Refining a minibinder against an Actinomycetes phosphotransferase

The surface covered by this 63-residue minibinder lay on a phosphotransferase from Actinomycetes. It consisted mainly of a helix bearing aromatic side chains and an arginine, and a nearby loop offering both nonpolar surface and exposed backbone. All structures and binding effects described here were computed, and none was measured.

Target sequence: WSARPGYAVLKQFYSRGRAGALKLGRPEVTPAVRAVSQALDRHAAAYYREFEAGPLTLLHGDSHLGNTFSTSDGRSGLLDWQVVWQGPGLREVSYWMTTGLGPEMRRAHERELLERYLDGLRSGGVPDVPQYGTAFERYRLFSAEAWDATAMTINWPGLQAEENAEAAWRRACVAVEDLDTASLLNRLR

Starting binder sequence: MKKEEIEEILKDKKIKNILIDILKELGIIFHNNKGDEEEILINILKSFSKKEVMELIKSYLEQ

In silico complex, binder last:
């Protein structure tokens, strides 16, 4: 959480990455995208309490379910949902859905995929699985972390293949707008 | 910073290794190619001033 050693350094690092991404002149930088960036700067301590690792940790193979399952057309990613509930948590699910699916595919299947994830947890014996509404709010919260990871990769070449970074950035920018992620972030105390 | 300033800083192998360790703690994975490590470091450090980089190193060593 926000009192751990090095937090000020991590905050500065991520804030600089976001600022750089917003200055690249990319067409995806809408008012909604700027609002998410501003909310992350303003509410960093509250947001950081929701997870223990920085957004760049999502770039590991376990965090990149789409890359792990070779979802070249997006359809095979939908077919791989049974694997999702066995390993990754909602943090990784949000990352995959908001960066790994085209916006039209995500919009069409977002509720269905989340419901199947939650049903998978229940079938696997996980206690206290949240209702969809609560899970969706968490999913929206994690979309800010997912967007933040894409901002790092678009701003600093070498962290991801350029084509992957650009695709993920575009998808995440649309997702935070669709999900109104900034409004959720601004309600954190 | 400009590339040349960064390359001068990275000549000190102790400093370079500390910066690599910091990036690994942020979740950055380096491949086994040393050219890739330095290129990634240069790309990231261009976003910071020398003062900011030295403060980053100091904060990391004091944790």
């Amino acid at each position: 959480w926000s009192a751990r050693p090095g937090y000020a350094v991590l905050k500065q690092f991520y804030s600089r990455g976001r600022a750089g991404a917003l200055k690249l002149g990319r067409p995806e930088v809408t008012p909604a995208v700027r609002a998410v960036s501003q909310a992350l700067d303003r509410h960093a301590a509250a947001y950081y309490r929701e997870f223990e690792a920085g957004p760049l940790t999502l770039l590991h193979g376990d965090s990149h379910l789409g890359n792990t399952f070779s979802t070249s057309d997006g359809r095979s990613g939908l077919l791989d949902w049974q694997v999702v509930w066995q390993g990754p948590g909602l943090r990784e699910v949000s990352y995959w859905m908001t960066t790994g699916l085209g916006p039209e595919m995500r919009r069409a299947h977002e509720r269905e995929l989340l419901e199947r994830y939650l049903d998978g947890l229940r079938s696997g014996g996980v206690p206290d699985v949240p209702q969809y509404g609560t899970a969706f709010e968490r999913y929206r919260l994690f979309s800010a972390e997912a967007w933040d990871a894409t901002a790092m990769t678009i701003n600093w070449p070498g962290l991801q293949a350029e084509e992957n970074a650009e695709a993920a950035w575009r998808r995440a920018c649309v997702a935070v707008e669709d999900l109104d992620t900034a409004s959720l972030l601004n309600r954190l105390r | 910073m400009k590339k040349e300033e960064i390359e001068e800083i990275l000549k000190d192998k102790k400093i370079k290794n500390i910066l690599i360790d910091i990036l690994k703690e942020l979740g950055i994975i380096f491949h086994n190619n040393k050219g890739d490590e330095e290129e990634i470091l240069i790309n990231i450090l261009k976003s910071f001033s020398k003062k900011e980089v030295m403060e980053l190193i100091k904060s990391y060593l004091e944790q």

Initially, binder residues Leu23, Leu26, Ile44 and Phe48 surrounded Phe13 on the target helix, while binder Glu52 formed a salt bridge with target Arg16. At the target loop, binder Asn43 hydrogen-bonded to the Pro157 backbone and binder Ser47 to Trp156. Each step made changes to the best binder so far, called the parent, and was judged against it.

With valine in place of Leu26 and lysine in place of Ser59, predicted binding was stronger. The binder shifted, and Val26 kept target Leu10 and Phe13, added Val9 and made a backbone hydrogen bond to Tyr14. The longer Lys59 rested against target Val9, which serine had only grazed. Either change could have helped, and both entered the parent.

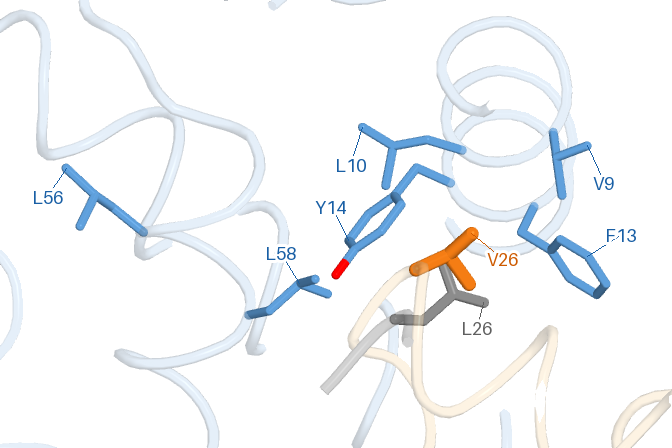
Valine (orange) in place of Leu26 (gray), with target residues including Val9, Leu10, Phe13 and Tyr14 in blue. Here and below, any dashes link polar atoms that lie close in one sampled model; some don't hold up in repeat predictions, and the text doesn't count them.

Valine in place of Glu25, with glutamine in place of Asn43, was strongly disfavored by the calculation. No reliable pose emerged. Glu25 had hardly met the target, whereas Asn43 had bonded to the backbone of target Pro157. Lengthening that amide may have spoiled the bond, though valine is also a poor helix former.

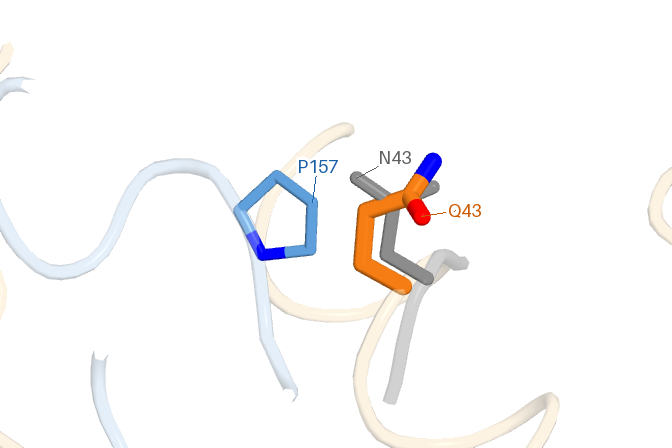
Glutamine in place of Asn43, beside target Pro157.

Phenylalanine in place of Leu23 and alanine in place of Asn33 weakened predicted binding. The new ring still met target Phe13, and position 33 remained marginal. However, the binder moved, its Ile22 and Ile28 left Phe13, and its Val26 lost the bond to target Tyr14. The ring may have crowded its neighbors.

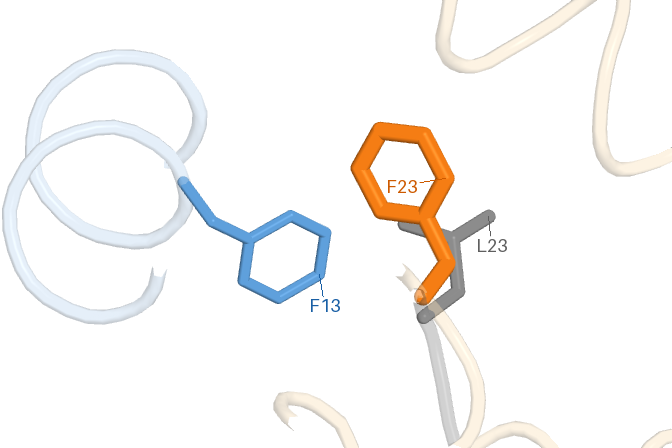
Phenylalanine in place of Leu23, beside target Phe13.

Isoleucine in place of Val26, together with phenylalanine in place of Ile44, was predicted to be very harmful. The binder could not be placed with confidence. Both original side chains had lain against target Phe13 and both replacements were larger, suggesting limited room around that ring.

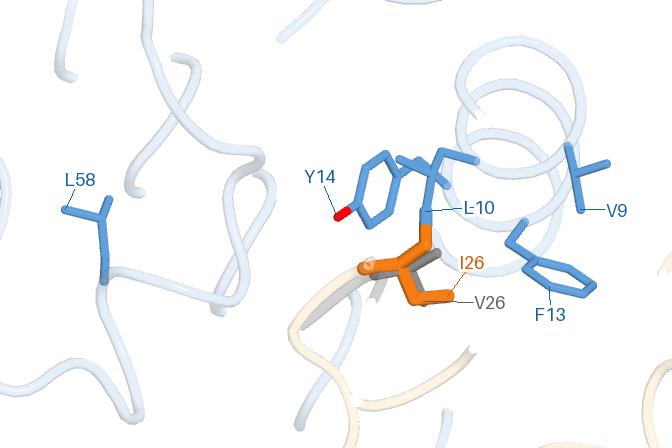
Isoleucine in place of Val26, near target Val9, Leu10, Phe13 and Tyr14.

Predicted binding was much weaker with glutamine in place of Glu52 and arginine in place of Lys59. The salt bridge to target Arg16 became a hydrogen bond, as neutral glutamine cannot pair charges. Arg59 also gave up target Val9 and merely brushed Ala8, so either loss could have mattered.

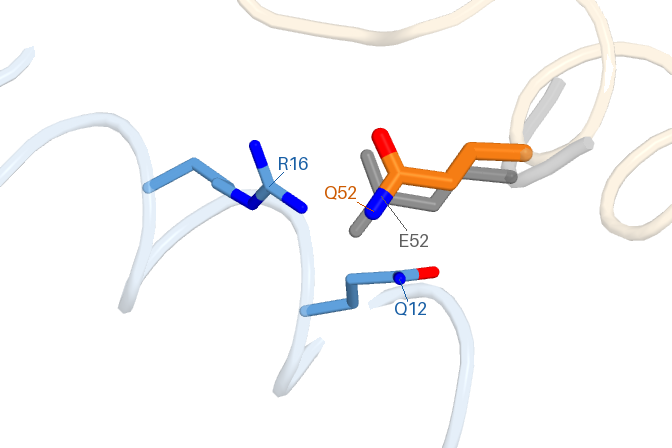
Glutamine in place of Glu52, with target Gln12 and Arg16.

The next step put valine in place of Phe30, tryptophan in place of Asn43 and threonine in place of Phe48, and the calculation strongly disfavored it. It yielded no trustworthy pose. Phe30 had been peripheral, so likelier causes were disruption of the Asn43 bond to target Pro157 and removal of the ring that covered target Gln12, Phe13 and Arg16.

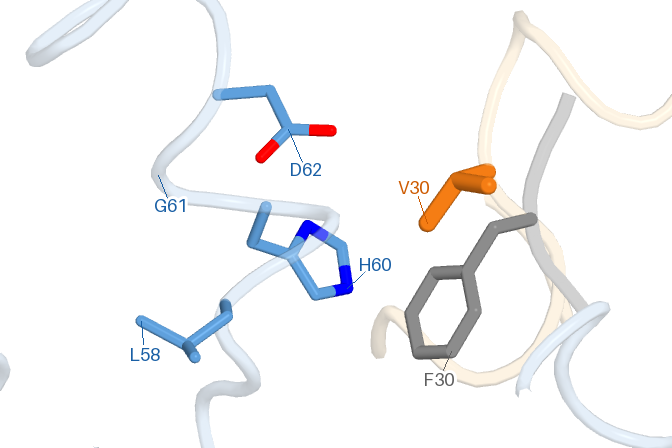
Valine in place of Phe30, near target Leu58, His60, Gly61 and Asp62.

Lysine in place of Phe30 and valine in place of Lys34 made predicted binding much stronger. Position 30 stayed at the fringe. Where Lys34 had only skimmed target Gly158, Val34 settled against Gly158, Gln160 and Ala161. The backbones of binder Val34 and Gly35 both hydrogen-bonded to that of target Gly158, and binder Asn33 bonded to the backbone of target Leu159. Valine prefers extended conformations, which may have helped align the two loops. Both changes were carried forward.

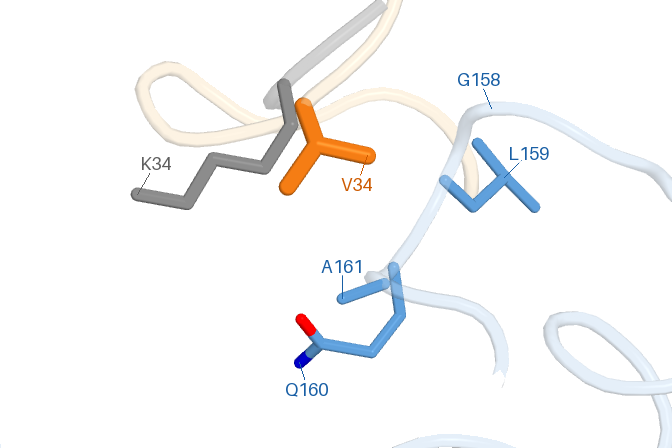
Valine in place of Lys34, with target Gly158, Leu159, Gln160 and Ala161.

Phenylalanine in place of Leu23, now with proline in place of Glu25, was predicted to be very harmful. Phe23 still touched target Phe13, but the pose shifted, pulling binder Ile22 and Leu56 off that ring and binder Ile28 off target Trp156. Proline made no lasting contact and, lacking a backbone amide hydrogen, may have distorted its helix.

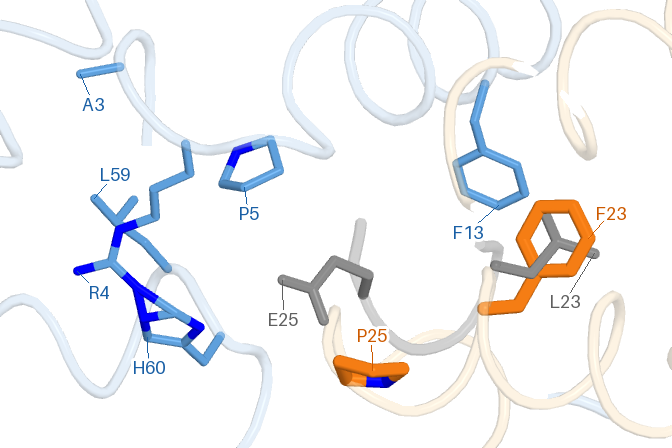
Proline in place of Glu25 and phenylalanine in place of Leu23, with target residues including Arg4, Pro5 and Phe13.

With tyrosine in place of Ile44 and glutamate in place of Phe48, predicted binding was far weaker. The complex had no dependable pose. The original pair had covered target Phe13, Trp156 and Arg16, and burying a hydroxyl or a charge against the aromatic rings was probably costly.

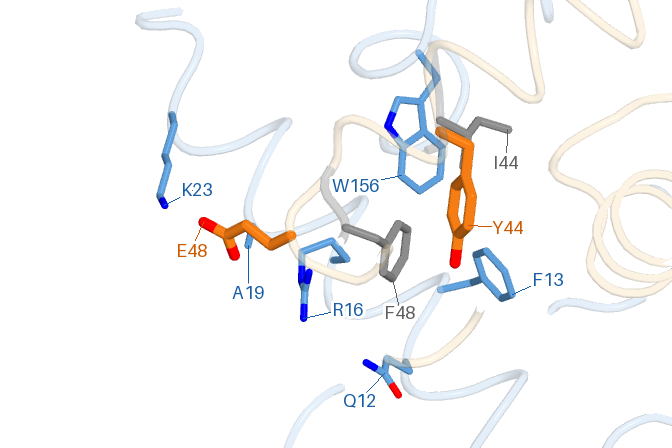
Tyrosine in place of Ile44 and glutamate in place of Phe48, overlaid on the parent's pose near target Phe13, Arg16 and Trp156.

The calculation strongly disfavored arginine in place of Leu23 combined with glutamate in place of Lys24. Position 24 made no stable contact in either form, while position 23 lost target Phe13. The binder shifted, and its Leu159 hydrogen bond to the target, made by Asn33, disappeared. A charged side chain seemed ill suited to the nonpolar cluster.

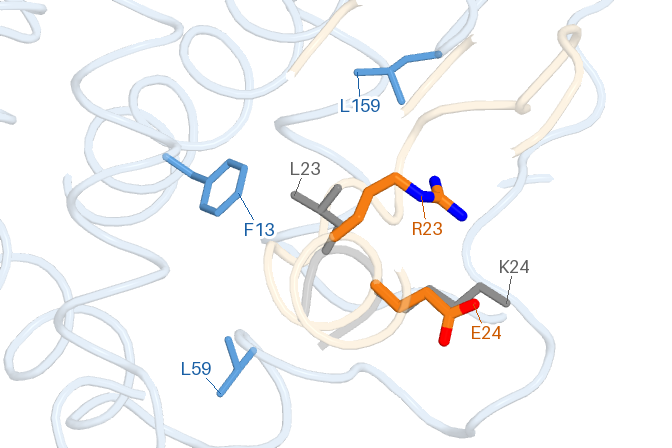
Arginine in place of Leu23 and glutamate in place of Lys24, with target Phe13, Leu59 and Leu159.

Serine in place of Ile29 and isoleucine in place of Asn33 left predicted binding much weaker. Position 29 only grazed target Leu159 before and after. Ile33, having no side-chain amide, lost the hydrogen bond to that residue's backbone along with close packing, which plausibly explained part of the decline.

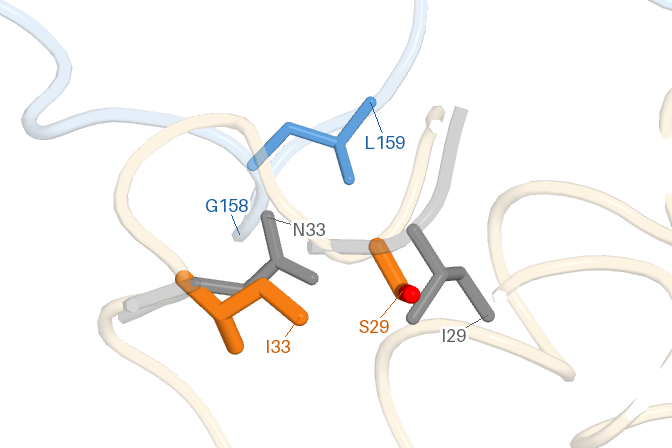
Isoleucine in place of Asn33 and serine in place of Ile29, near target Gly158 and Leu159.

Aspartate in place of Asn33, with leucine in place of Gln63, was predicted to be harmful. Leu63 preserved the contact with target Pro5. Asp33, however, disengaged from target Leu159, and binder Val34 lost its hold on target Gly158 and Gln160. Aspartate cannot donate a side-chain hydrogen bond as asparagine does, which may have loosened the loop.

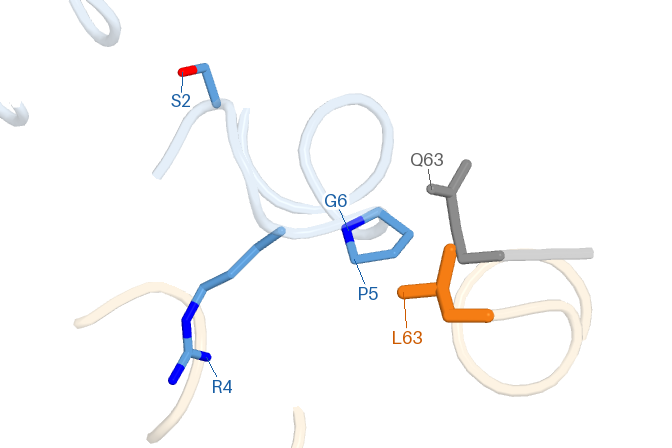
Leucine in place of Gln63, near target Ser2, Arg4, Pro5 and Gly6.

Predicted binding was far weaker with isoleucine in place of Lys30 and glutamate in place of Phe48. The pose was too uncertain to read. Lys30 had scarcely touched the target, so suspicion fell again on exchanging the ring beside target Phe13 for a charge.

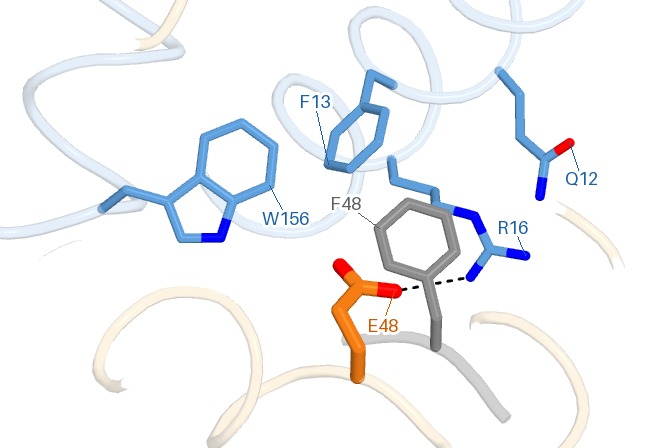
Glutamate in place of Phe48, with target Gln12, Phe13, Arg16 and Trp156.

Alanine in place of Ile22 and glutamine in place of Glu52 were together strongly disfavored by the calculation. The short alanine no longer reached target Phe13, and the salt bridge to target Arg16 again became a hydrogen bond. Binder Asn33 and Asn43 also lost their bonds to the target loop.

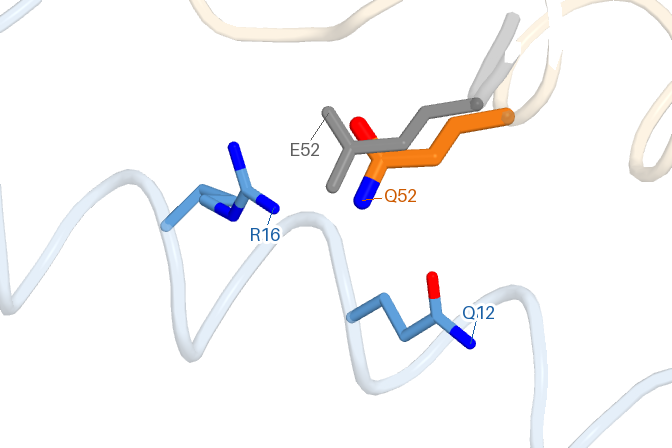
Glutamine in place of Glu52, beside target Gln12 and Arg16.

Leucine in place of Ile22 and methionine in place of Ile28 were predicted to be harmless, leaving binding about level. Leu22 kept target Phe13 and added Val9, while Met28 traded target Phe13 for Met152. Both sites appeared to tolerate nonpolar residues of similar size, but the parent was retained.

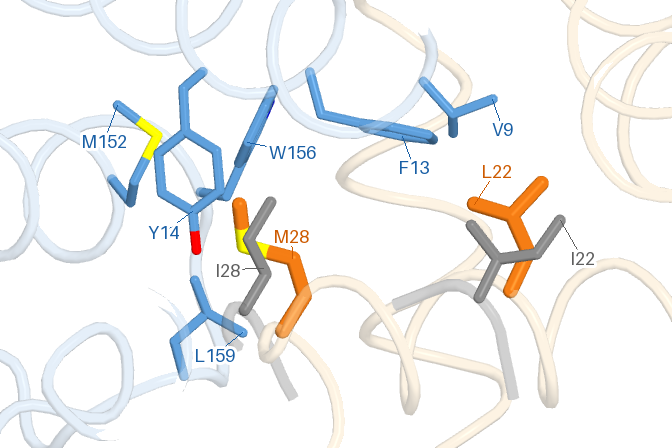
Methionine in place of Ile28 and leucine in place of Ile22, with target residues including Val9, Phe13, Met152 and Trp156.

The calculation favored valine in place of Ile44 with isoleucine in place of binder Leu56. The smaller Val44 still met target Phe13 and Trp156, and Ile56 kept target Gln12 and Phe13 while releasing Val9. Binder Ile28 exchanged target Phe13 for Met152. These contacts did not clearly explain the gain. Both changes joined the parent.

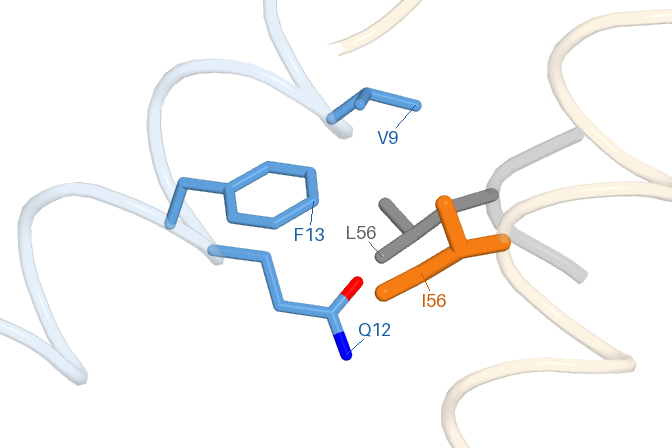
Isoleucine in place of binder Leu56, near target Val9, Gln12 and Phe13.

A step with leucine in place of Ile22, valine in place of Ile28 and glutamine in place of Phe48 was predicted to be very harmful. Leu22 added target Pro5 and Val9, but Val28 kept only Trp156, losing target Tyr14, Met152 and Leu159. Gln48 left target Phe13 and barely reached Arg16. Reduced nonpolar coverage at positions 28 and 48 was the likely cost.

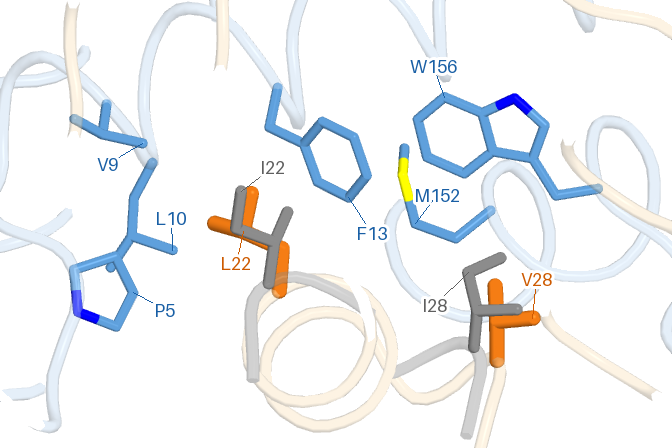
Valine in place of Ile28 and leucine in place of Ile22, with the parent overlaid on the new pose near target Val9, Phe13, Met152 and Trp156.

Lysine in place of Asn17, leucine in place of Ile28 and histidine in place of Tyr60 were jointly predicted to be helpful. Binder positions 17 and 60 had no persistent target contact before or after. Leu28 exchanged target Tyr14 for Phe13 while keeping Met152, Trp156 and Leu159, and binder Lys59 regained target Val9. Leucine's fit may have been responsible, although it was not tested alone. All three changes were kept.

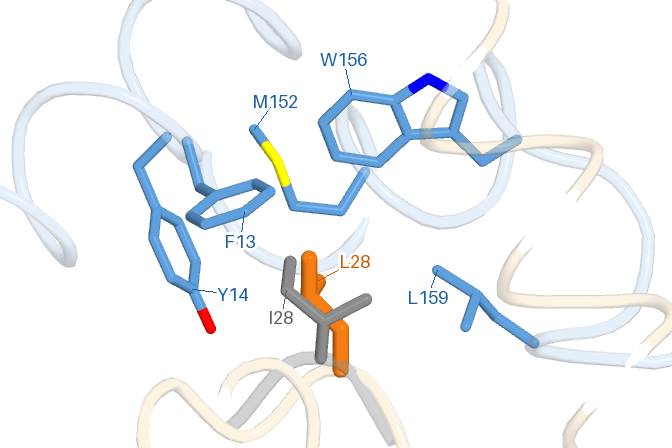
Leucine in place of Ile28, with target Phe13, Tyr14, Met152, Trp156 and Leu159.

This design was the best overall, with a confidently modelled interface and much stronger predicted binding than the starting binder.

Final binder sequence: MKKEEIEEILKDKKIKKILIDILKEVGLIKHNNVGDEEEILINVLKSFSKKEVMEIIKKHLEQ

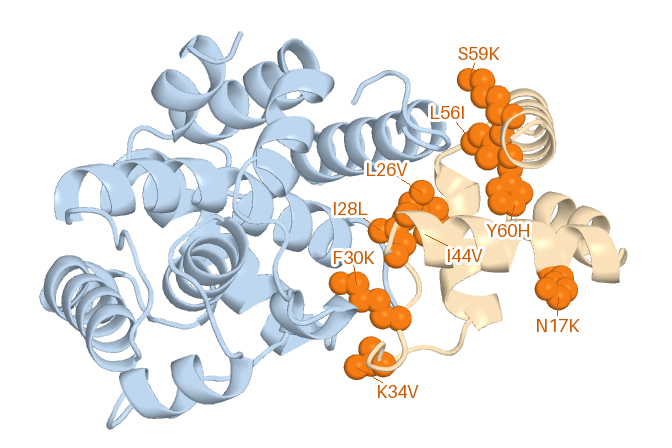
The whole final complex, with the target pale blue, the binder pale orange and side chains that differ from the start as orange spheres.

The predictions favored a snug nonpolar shell around target Phe13, built from binder Ile22, Leu23, Val26, Leu28, Val44, Phe48 and Ile56. Valine was enough at positions 26 and 44, position 28 suited a side chain long enough to span target Phe13 and Leu159, and position 48 did best as phenylalanine. Beside this shell, they favored a negative charge at binder position 52 to pair with target Arg16. Along the target loop, they favored hydrogen bonds to the exposed backbone of Pro157, Gly158 and Leu159, supplied by binder Asn43, Asn33 and the backbone of Val34 and Gly35.

Because changes always came in groups, the warnings for single positions remained inferences. The calculation disfavored binders with extra bulk at positions 23, 26 or 44, shortened side chains at 22 or 28, polar or charged groups at 23, 44 or 48, proline at 25, neutral glutamine at 52, or a replacement for Asn33 or Asn43.